# Reading a nanobody interface on a pPIWI-associating nuclease domain

The surface this nanobody covers is a patchwork of helices, strands and loops, with hydrophobic side chains lying among acidic ones. It belongs to a bacterial target, a predicted pPIWI-associating nuclease group 2 domain-containing protein, and the sequence shown may be just one domain of it.

Target sequence: MDDKNRMLRRKIVVAVQATDYQDTQAWSDLDLLSTSTQIDTVETFENEIRFEGDQFQGPLTWYVVLRYGMNTDDPLETSESFPGTFHGRVVDSEPVIDDMTVDTSSFHGEIADHDASDF

Starting nanobody: QVQLQESGGGLVQAGGSLRLSCTTSGFTFDDPIVSWFRQAPGEEREFVGAINWRGDKTSYADSVKGRFTISRDNAKNTFYLQMNSLKTEDTAVYYCARLDIDPSRRLGRVWGQGTQVTVSS

In silico complex, binder last:
């Protein structure tokens, strides 16, 4: 029982890390944030994965690079992180990742105001 | 300098529609992310939605999903907020904002002056 859950949690982490992130709902929200958004890494929290029947879900953190001004001589890169979740189901003792999400509300709510005359 | 100007606000009955426009100028980069916000009396400014530079990705607050649509016309440097199925709760001053950057500075937003939308029952 404990060994089965430990191995399943490890398999889920591996499956999350192997996901093509551009196929997730999170990508739509991340791609919006810059001209050329790059996903750097995804942090998972193995011990926080929760199970309900054959379904599972867990938290994750997206680490991304946001890029602006790519057609200029001096483009801007900034590194950001956002919380998210993944969910999926167990099929024949193997995890299947159904989708991954991101919460980018901190980006939309915390960007500083600029005076238009400064530009 | 960067400037934004909203237009198209007014009085509309609940269930009706209204289209807001946001014209931008003074742009220093080709990568504008344009957002719409709103502020009701006594409340903090609330995110409504955003559109990316290419115009192919949008994001919306849950309170307006399915009713509001953001679009752009690159030839006119104009962004639109189409508001359908309006509710009295949508009454607010609506602002467009453009994400702007200085190569030596952090990201920030430049705001327009706002346009009043009033939805009557």
């Amino acid at each position: 029982m404990d060994d089965k859950n430990r191995m399943l949690r490890r398999k889920i982490v591996v499956a999350v890390q192997a996901t093509d992130y551009q196929d997730t709902q999170a990508w739509s929200d991340l791609d919006l944030l810059s001209t050329s958004t790059q996903i750097d890494t995804v942090e998972t929290f193995e011990n926080e994965i929760r199970f309900e029947g054959d379904q599972f879900q867990g938290p994750l953190t997206w680490y991304v690079v946001l890029r602006y001004g790519m057609n200029t001589d001096d483009p801007l890169e900034t590194s950001e992180s956002f919380p998210g979740t993944f969910h999926g189901r167990v099929v024949d003792s193997e995890p299947v990742i159904d989708d991954m999400t991101v919460d980018t509300s901190s980006f939309h709510g915390e960007i500083a105001d600029h005076d238009a005359s400064d530009f | 300098q960067v400037q934004l100007q909203e237009s198209g606000g007014g009085l509309v009955q609940a269930g009706g529609s209204l289209r807001l426009s946001c014209t931008t100028s003074g742009f220093t980069f080709d990568d504008p992310i344009v957002s719409w916000f709103r502020q009701a009396p006594g409340e903090e400014r609330e995110f409504v939605g955003a559109i990316n530079w290419r115009g192919d990705k949008t994001s919306y607050a849950d309170s307006v999903k399915g009713r509001f649509t953001i679009s752009r016309d690159n030839a006119k440097n104009t962004f639109y907020l189409q508001m359908n199925s309006l509710k009295t709760e949508d009454t607010a001053v609506y602002y467009c904002a453009r994400l702007d950057i200085d190569p030596s500075r952090r990201l920030g937003r430049v705001w327009g002056q706002g346009t009043q939308v009033t939805v009557s029952s």

All structures and binding outcomes here are computational estimates, and none has been measured. Residues are numbered sequentially along each chain rather than by an antibody scheme. Each trial mutates the running best, initially the starting nanobody, and is compared with it.

## Trial 1: Ala50Gln

What does Ala50Gln do in CDR2, where the small alanine only grazes target Leu32 and His108?

Predicted binding stays about level, and the mutation is not kept. Glutamine hydrogen-bonds to the backbone of target Leu32, but that bond may only repay the cost of taking a polar group out of water.

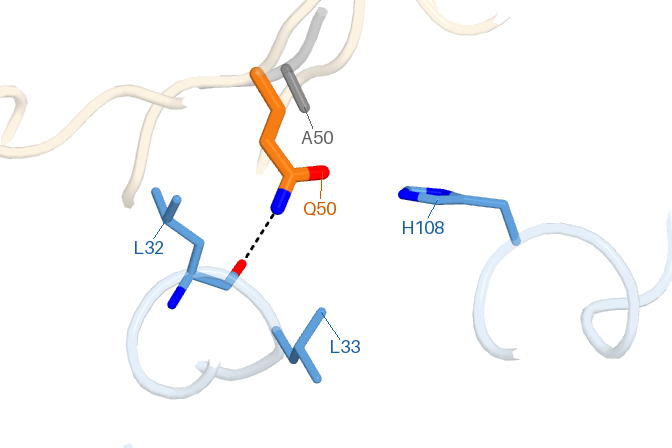
Ala50Gln beside target Leu32, Leu33 and His108, with the old side chain gray, the new one orange and target residues blue. Here and below, any dashes link polar atoms that lie close in one sampled model; the text goes by what most predictions agree on, which may be fewer bonds.

## Trial 2: Arg106Gln

Binder Arg106, in CDR3, just brushes target His114. Does removing its charge with Arg106Gln matter?

The prediction hardly moves, so the running best stands. Glutamine makes no lasting contact with the target, suggesting that this side chain contributes little to the interface.

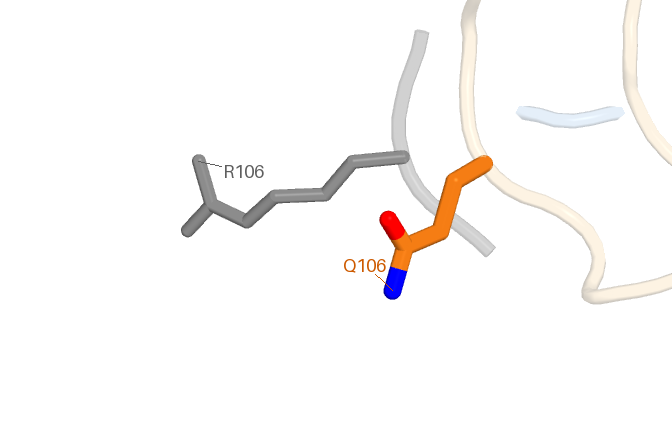
Arg106Gln, with no target residue close enough to draw.

## Trial 3: Lys57Arg

In CDR2, Lys57 lies at the fringe of target Ser28, Asp31 and Leu32. Can Lys57Arg, one positive residue for another, make a difference?

It is predicted to boost binding and is carried forward. Arginine forms a salt bridge with target Asp31, hydrogen-bonds to Ser28 and rests against Ser28 and Leu32. Its broad, flat guanidinium group probably combines bonding and packing on this helix better than lysine's compact tip.

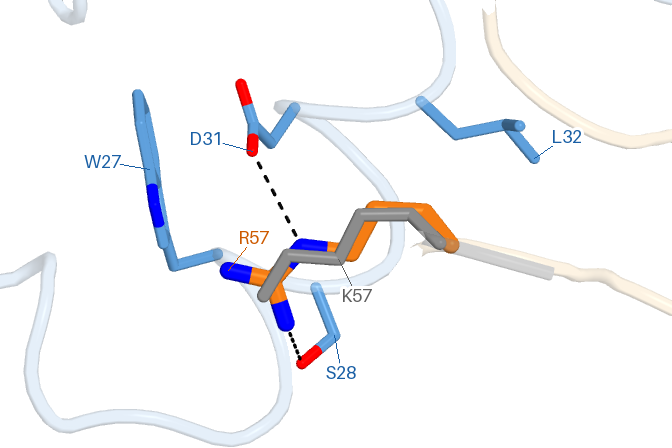
Lys57Arg with target Trp27, Ser28, Asp31 and Leu32.

## Trial 4: Arg54Asp

Nearby in CDR2, Arg54 also forms a salt bridge with target Asp31. What follows when Arg54Asp reverses its charge?

The result is a predicted loss, and arginine stays. Aspartate finds no steady partner. The likely cost is the missing salt bridge, perhaps compounded by a negative charge facing an acidic helix.

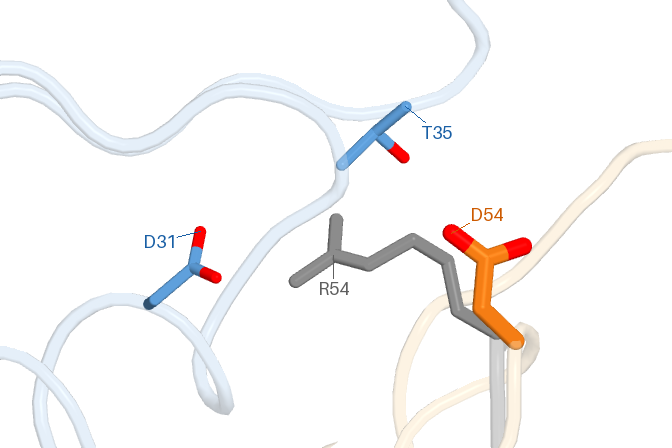
Arg54Asp with target Asp31 and Thr35.

## Trial 5: Ser59Asp/Asp100Glu/Gly108Val

Ser59 in CDR2 skims target Leu32. In CDR3, Asp100 lies against target Phe119, while Gly108 grazes target Ile111, Ala112 and His114. How does Ser59Asp/Asp100Glu/Gly108Val fare?

Predicted binding is essentially unchanged, and the set is left behind. Binder Val108 meets target His114 and Phe119, and binder Glu100 keeps the Phe119 contact. The new Asp59 leans on target Leu32 but approaches the like charge of target Asp29. Packing and repulsion may cancel, or each may matter little.

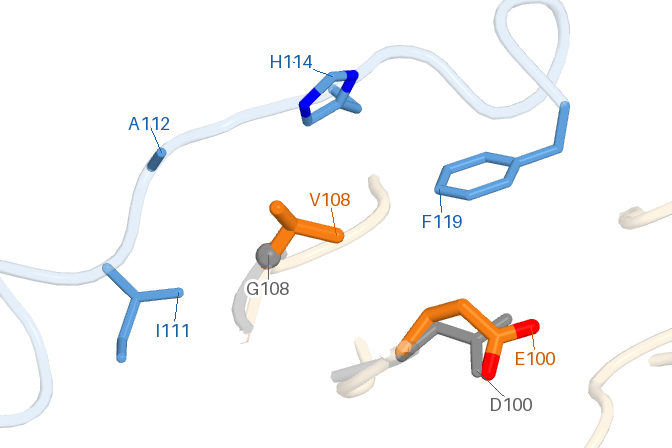
Gly108Val and Asp100Glu with target Ile111, Ala112, His114 and Phe119.

## Trial 6: Ile33Pro

Ile33 in CDR1 nestles against target Leu32, Leu33 and Phe107. What happens when Ile33Pro puts a rigid ring there?

Neither a gain nor a loss is predicted, so isoleucine remains. Proline gives up target Phe107 but still covers Leu32 and Leu33, which may be enough nonpolar contact here.

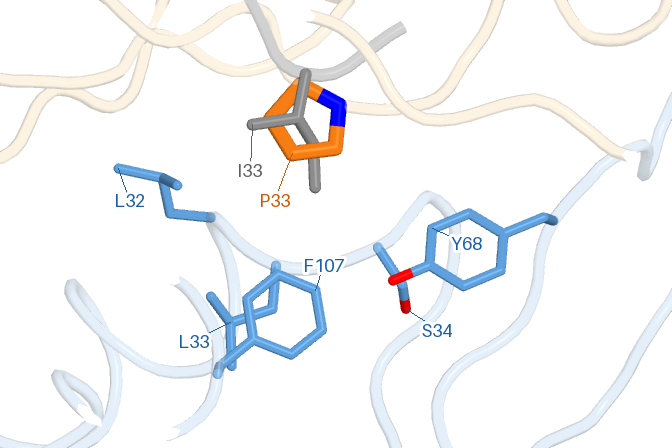
Ile33Pro with target Leu32, Leu33, Tyr68 and Phe107.

## Trial 7: Phe29Tyr/Pro32Thr/Gly108Leu

In the running best, CDR1 residues Phe29 and Pro32 have no steady target contact, and CDR3's Gly108 only skirts target Ile111, Ala112 and His114. What comes of Phe29Tyr/Pro32Thr/Gly108Leu?

Together they bring a predicted gain, and all three join the running best. Tyr29 settles against target Tyr68, Gly69 and Leu76 and hydrogen-bonds to the backbone of Asp74. Binder Thr32 brushes target Tyr68, and binder Leu108 meets target His114. Elsewhere, binder Asp100 and Asp102 leave target Phe119.

Tyrosine plausibly suits this site by offering a ring to the strands and a hydroxyl to the loop, but the trial cannot credit any one mutation.

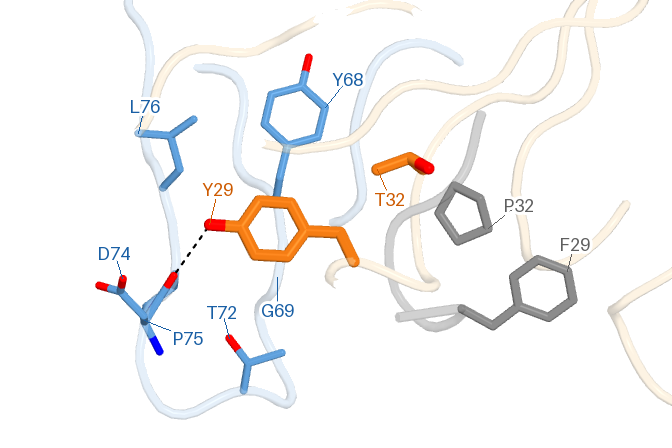
Phe29Tyr and Pro32Thr, with the old binder laid onto the new pose, near target Tyr68, Gly69, Asp74 and Leu76.

## Trial 8: Ile33Val/Asn52Asp/Leu99Val

Ile33 in CDR1 and Asn52 in CDR2 both touch target Leu32, while Leu99 in CDR3 sits against target Phe107 and Ile111. How does the interface take Ile33Val/Asn52Asp/Leu99Val?

A large predicted loss follows, and the set is dropped. Val33 still reaches target Leu32, but Asp52 scarcely does, and Val99 retains only target Phe107. Binder Arg54 also loses its salt bridge to target Asp31. Shorter side chains may loosen the packing while the added acid disturbs an acidic site, though their shares cannot be separated.

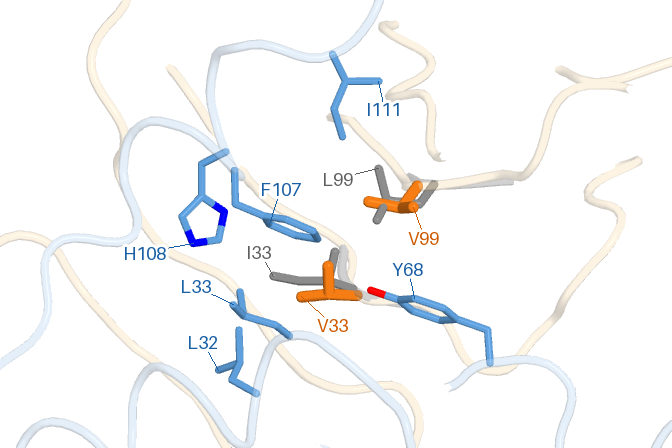
Ile33Val and Leu99Val with target Leu32, Leu33, Phe107 and Ile111.

## Trial 9: Ile33Asn/Leu99Phe/Leu108Gln

Binder Ile33 contacts target Leu32, binder Leu99 contacts target Phe107 and Ile111, and binder Leu108 contacts target His114. What does Ile33Asn/Leu99Phe/Leu108Gln make of these sites?

The combination is predicted to diminish binding and is not kept. Each new residue retains those neighbors, and hydrogen bonds appear from Asn33 to the target's Leu32 backbone and from Gln108 to its His114. However, binder Arg54 again loses its salt bridge. That change, the burial of polar groups or the bulk of phenylalanine could outweigh the new bonds.

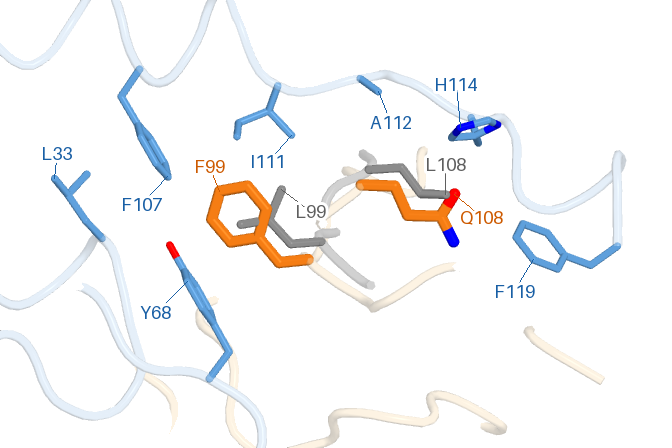
Leu99Phe and Leu108Gln with target Tyr68, Phe107, Ile111 and His114.

## Trial 10: Val34Ser

Val34 in CDR1 has no stable contact with the target. Does Val34Ser register at all?

It registers as a predicted gain and enters the running best. Serine has no stable target contact either. Elsewhere, binder Ile33 picks up target Phe107, while the binder loses contacts from Asp30, Trp53 and Leu108 to target Asn71, Thr35 and His114, respectively. The contacts do not explain the result, although a shift in how CDR1 sits is possible.

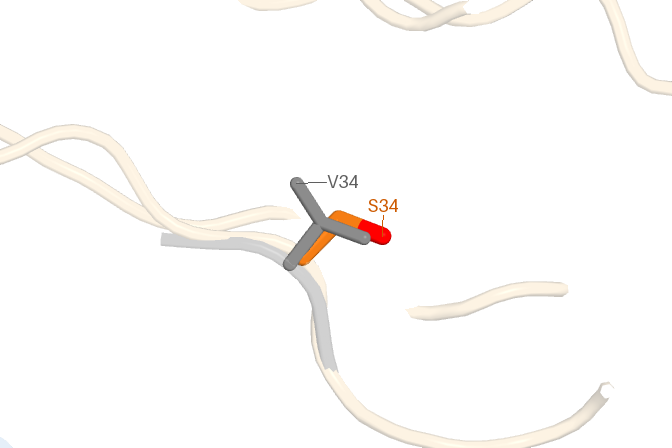
Val34Ser, with no target residue near enough to show.

## Trial 11: Leu108Val

Binder Leu108 now only grazes target Ala112. What changes with the shorter branch of Leu108Val?

Binding is predicted to hold steady, and leucine stays. Valine lies against target His114 and Phe119, so extra contact with this possibly flexible tail seems to count for little.

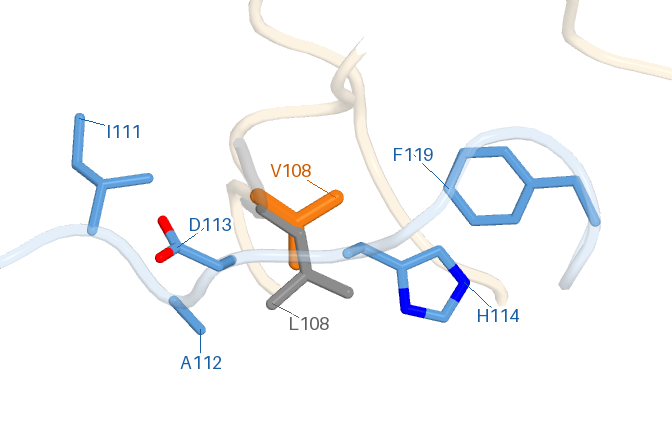
Leu108Val with target Ile111, Ala112, His114 and Phe119.

## Trial 12: Leu108His

Does a polar ring behave differently, when Leu108His replaces the same leucine at the edge of target Ala112?

The prediction is again a tie, leaving the running best in place. Histidine makes only glancing contact with target Ile111 and Ala112, consistent with a tolerant position on the rim.

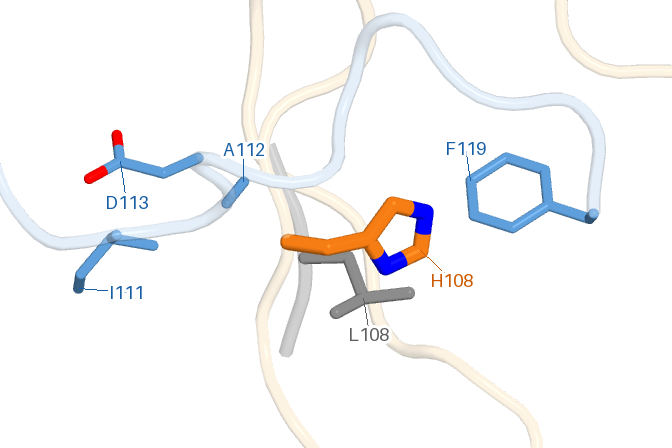
Leu108His with target Ile111, Ala112, Asp113 and Phe119.

## Trial 13: Arg106Asn

Binder Arg106 now brushes target Asp115 as well as His114. With that acid nearby, what is the effect of Arg106Asn?

No real change in binding is predicted, and the mutation is set aside. Like glutamine earlier, asparagine holds no steady contact, suggesting that the charge here is dispensable.

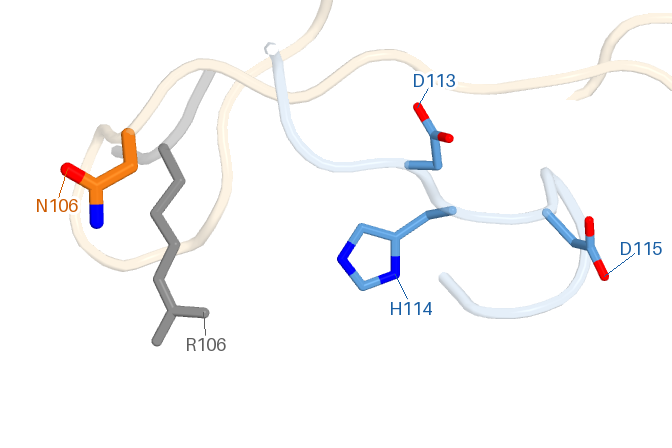
Arg106Asn with target Asp113, His114 and Asp115.

## Trial 14: Arg105Val

Its CDR3 neighbor Arg105 forms a salt bridge with target Asp74 and a hydrogen bond to the backbone of Pro75. Where does Arg105Val lead?

It leads to a predicted loss, so arginine is retained. Valine makes neither interaction and only just reaches target Leu76. A short nonpolar side chain apparently cannot replace arginine's reach and charge at this loop.

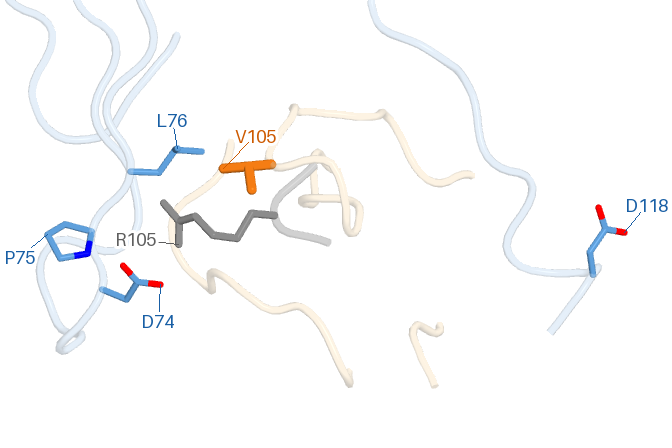
Arg105Val with target Asp74, Pro75 and Leu76.

## Trial 15: Arg57Lys

Binder Arg57 lies across target Ser28, Asp31 and Leu32, hydrogen-bonding to the serine and pairing with the aspartate. How does Arg57Lys play out in the present background?

Returning to lysine is predicted to diminish binding, and arginine stays. Lysine keeps the salt bridge and the Leu32 contact but lets go of Ser28, while binder Ala50 and Asn52 slip off target Leu32. As in trial 3, shape and hydrogen bonding appear to matter beyond charge.

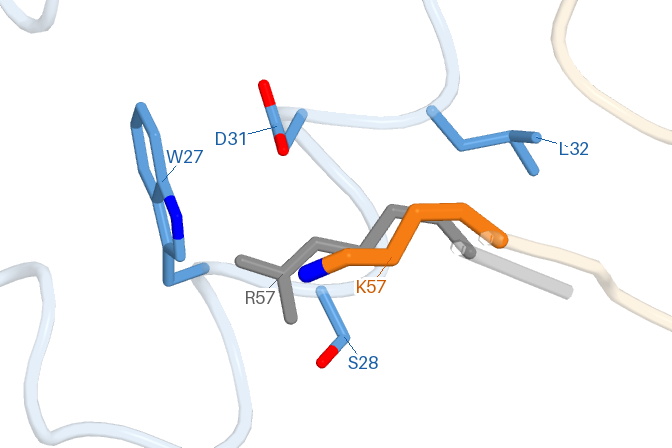
Arg57Lys with target Trp27, Ser28, Asp31 and Leu32.

## Trial 16: Arg109Leu

Arg109 in CDR3 hydrogen-bonds to the backbone of target Phe107. What if Arg109Leu makes this position hydrophobic?

A loss of binding is predicted, and the mutation is discarded. Leucine rests on target Ile111 and Ala112, but its side chain cannot donate a hydrogen bond. The new packing probably fails to make up for that bond near the helix end.

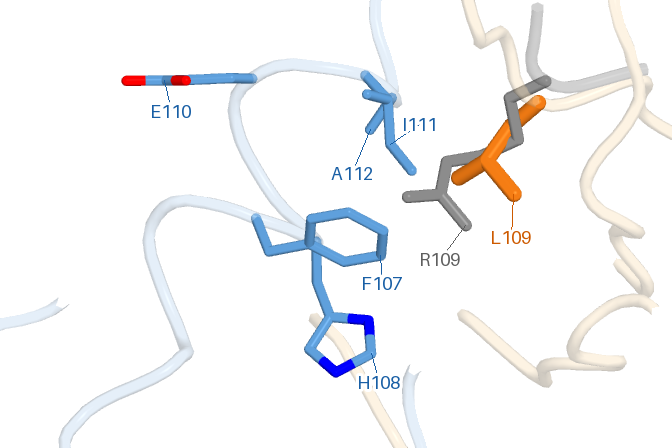
Arg109Leu with target Phe107, His108, Ile111 and Ala112.

## The overall best and what the target wants

The overall best is the design from trial 10, carrying Phe29Tyr/Pro32Thr/Val34Ser/Lys57Arg/Gly108Leu. It shows a large predicted gain over the start, with moderate confidence in its modelled interface.

Final nanobody: QVQLQESGGGLVQAGGSLRLSCTTSGFTYDDTISSWFRQAPGEEREFVGAINWRGDRTSYADSVKGRFTISRDNAKNTFYLQMNSLKTEDTAVYYCARLDIDPSRRLLRVWGQGTQVTVSS

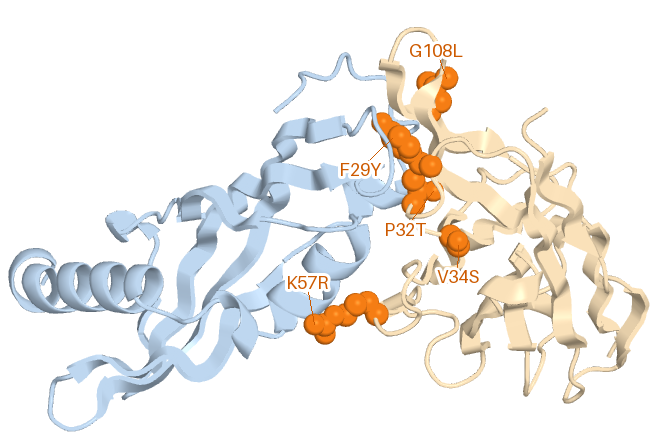
The whole final complex, with the target pale blue, the binder pale orange and side chains that differ from the start as orange spheres.

The predictions favor arginines with specific partners: binder Arg54 and Arg57 at target Asp31, binder Arg105 at target Asp74, and binder Arg109 at the backbone of target Phe107. Between them, the favored designs cover the target's hydrophobic Leu32, Leu33, Tyr68, Leu76 and Phe107 with the binder's nonpolar Ile33, Leu99, Ile101 and Leu107, while framework Phe37 and Phe47 meet target His108. In CDR1, the predictions prefer serine to valine at position 34, and they support Tyr29 as part of a group of mutations.

Binder positions 106 and 108 appear tolerant, and extra contact with the target's tail brings no predicted gain by itself. The predictions argue against an acid at binder position 54, lysine at 57, and aliphatic replacements at 105 or 109. They also disfavor the tested combinations that resize Leu99 while adding polarity or negative charge beside target Leu32, even when new hydrogen bonds form.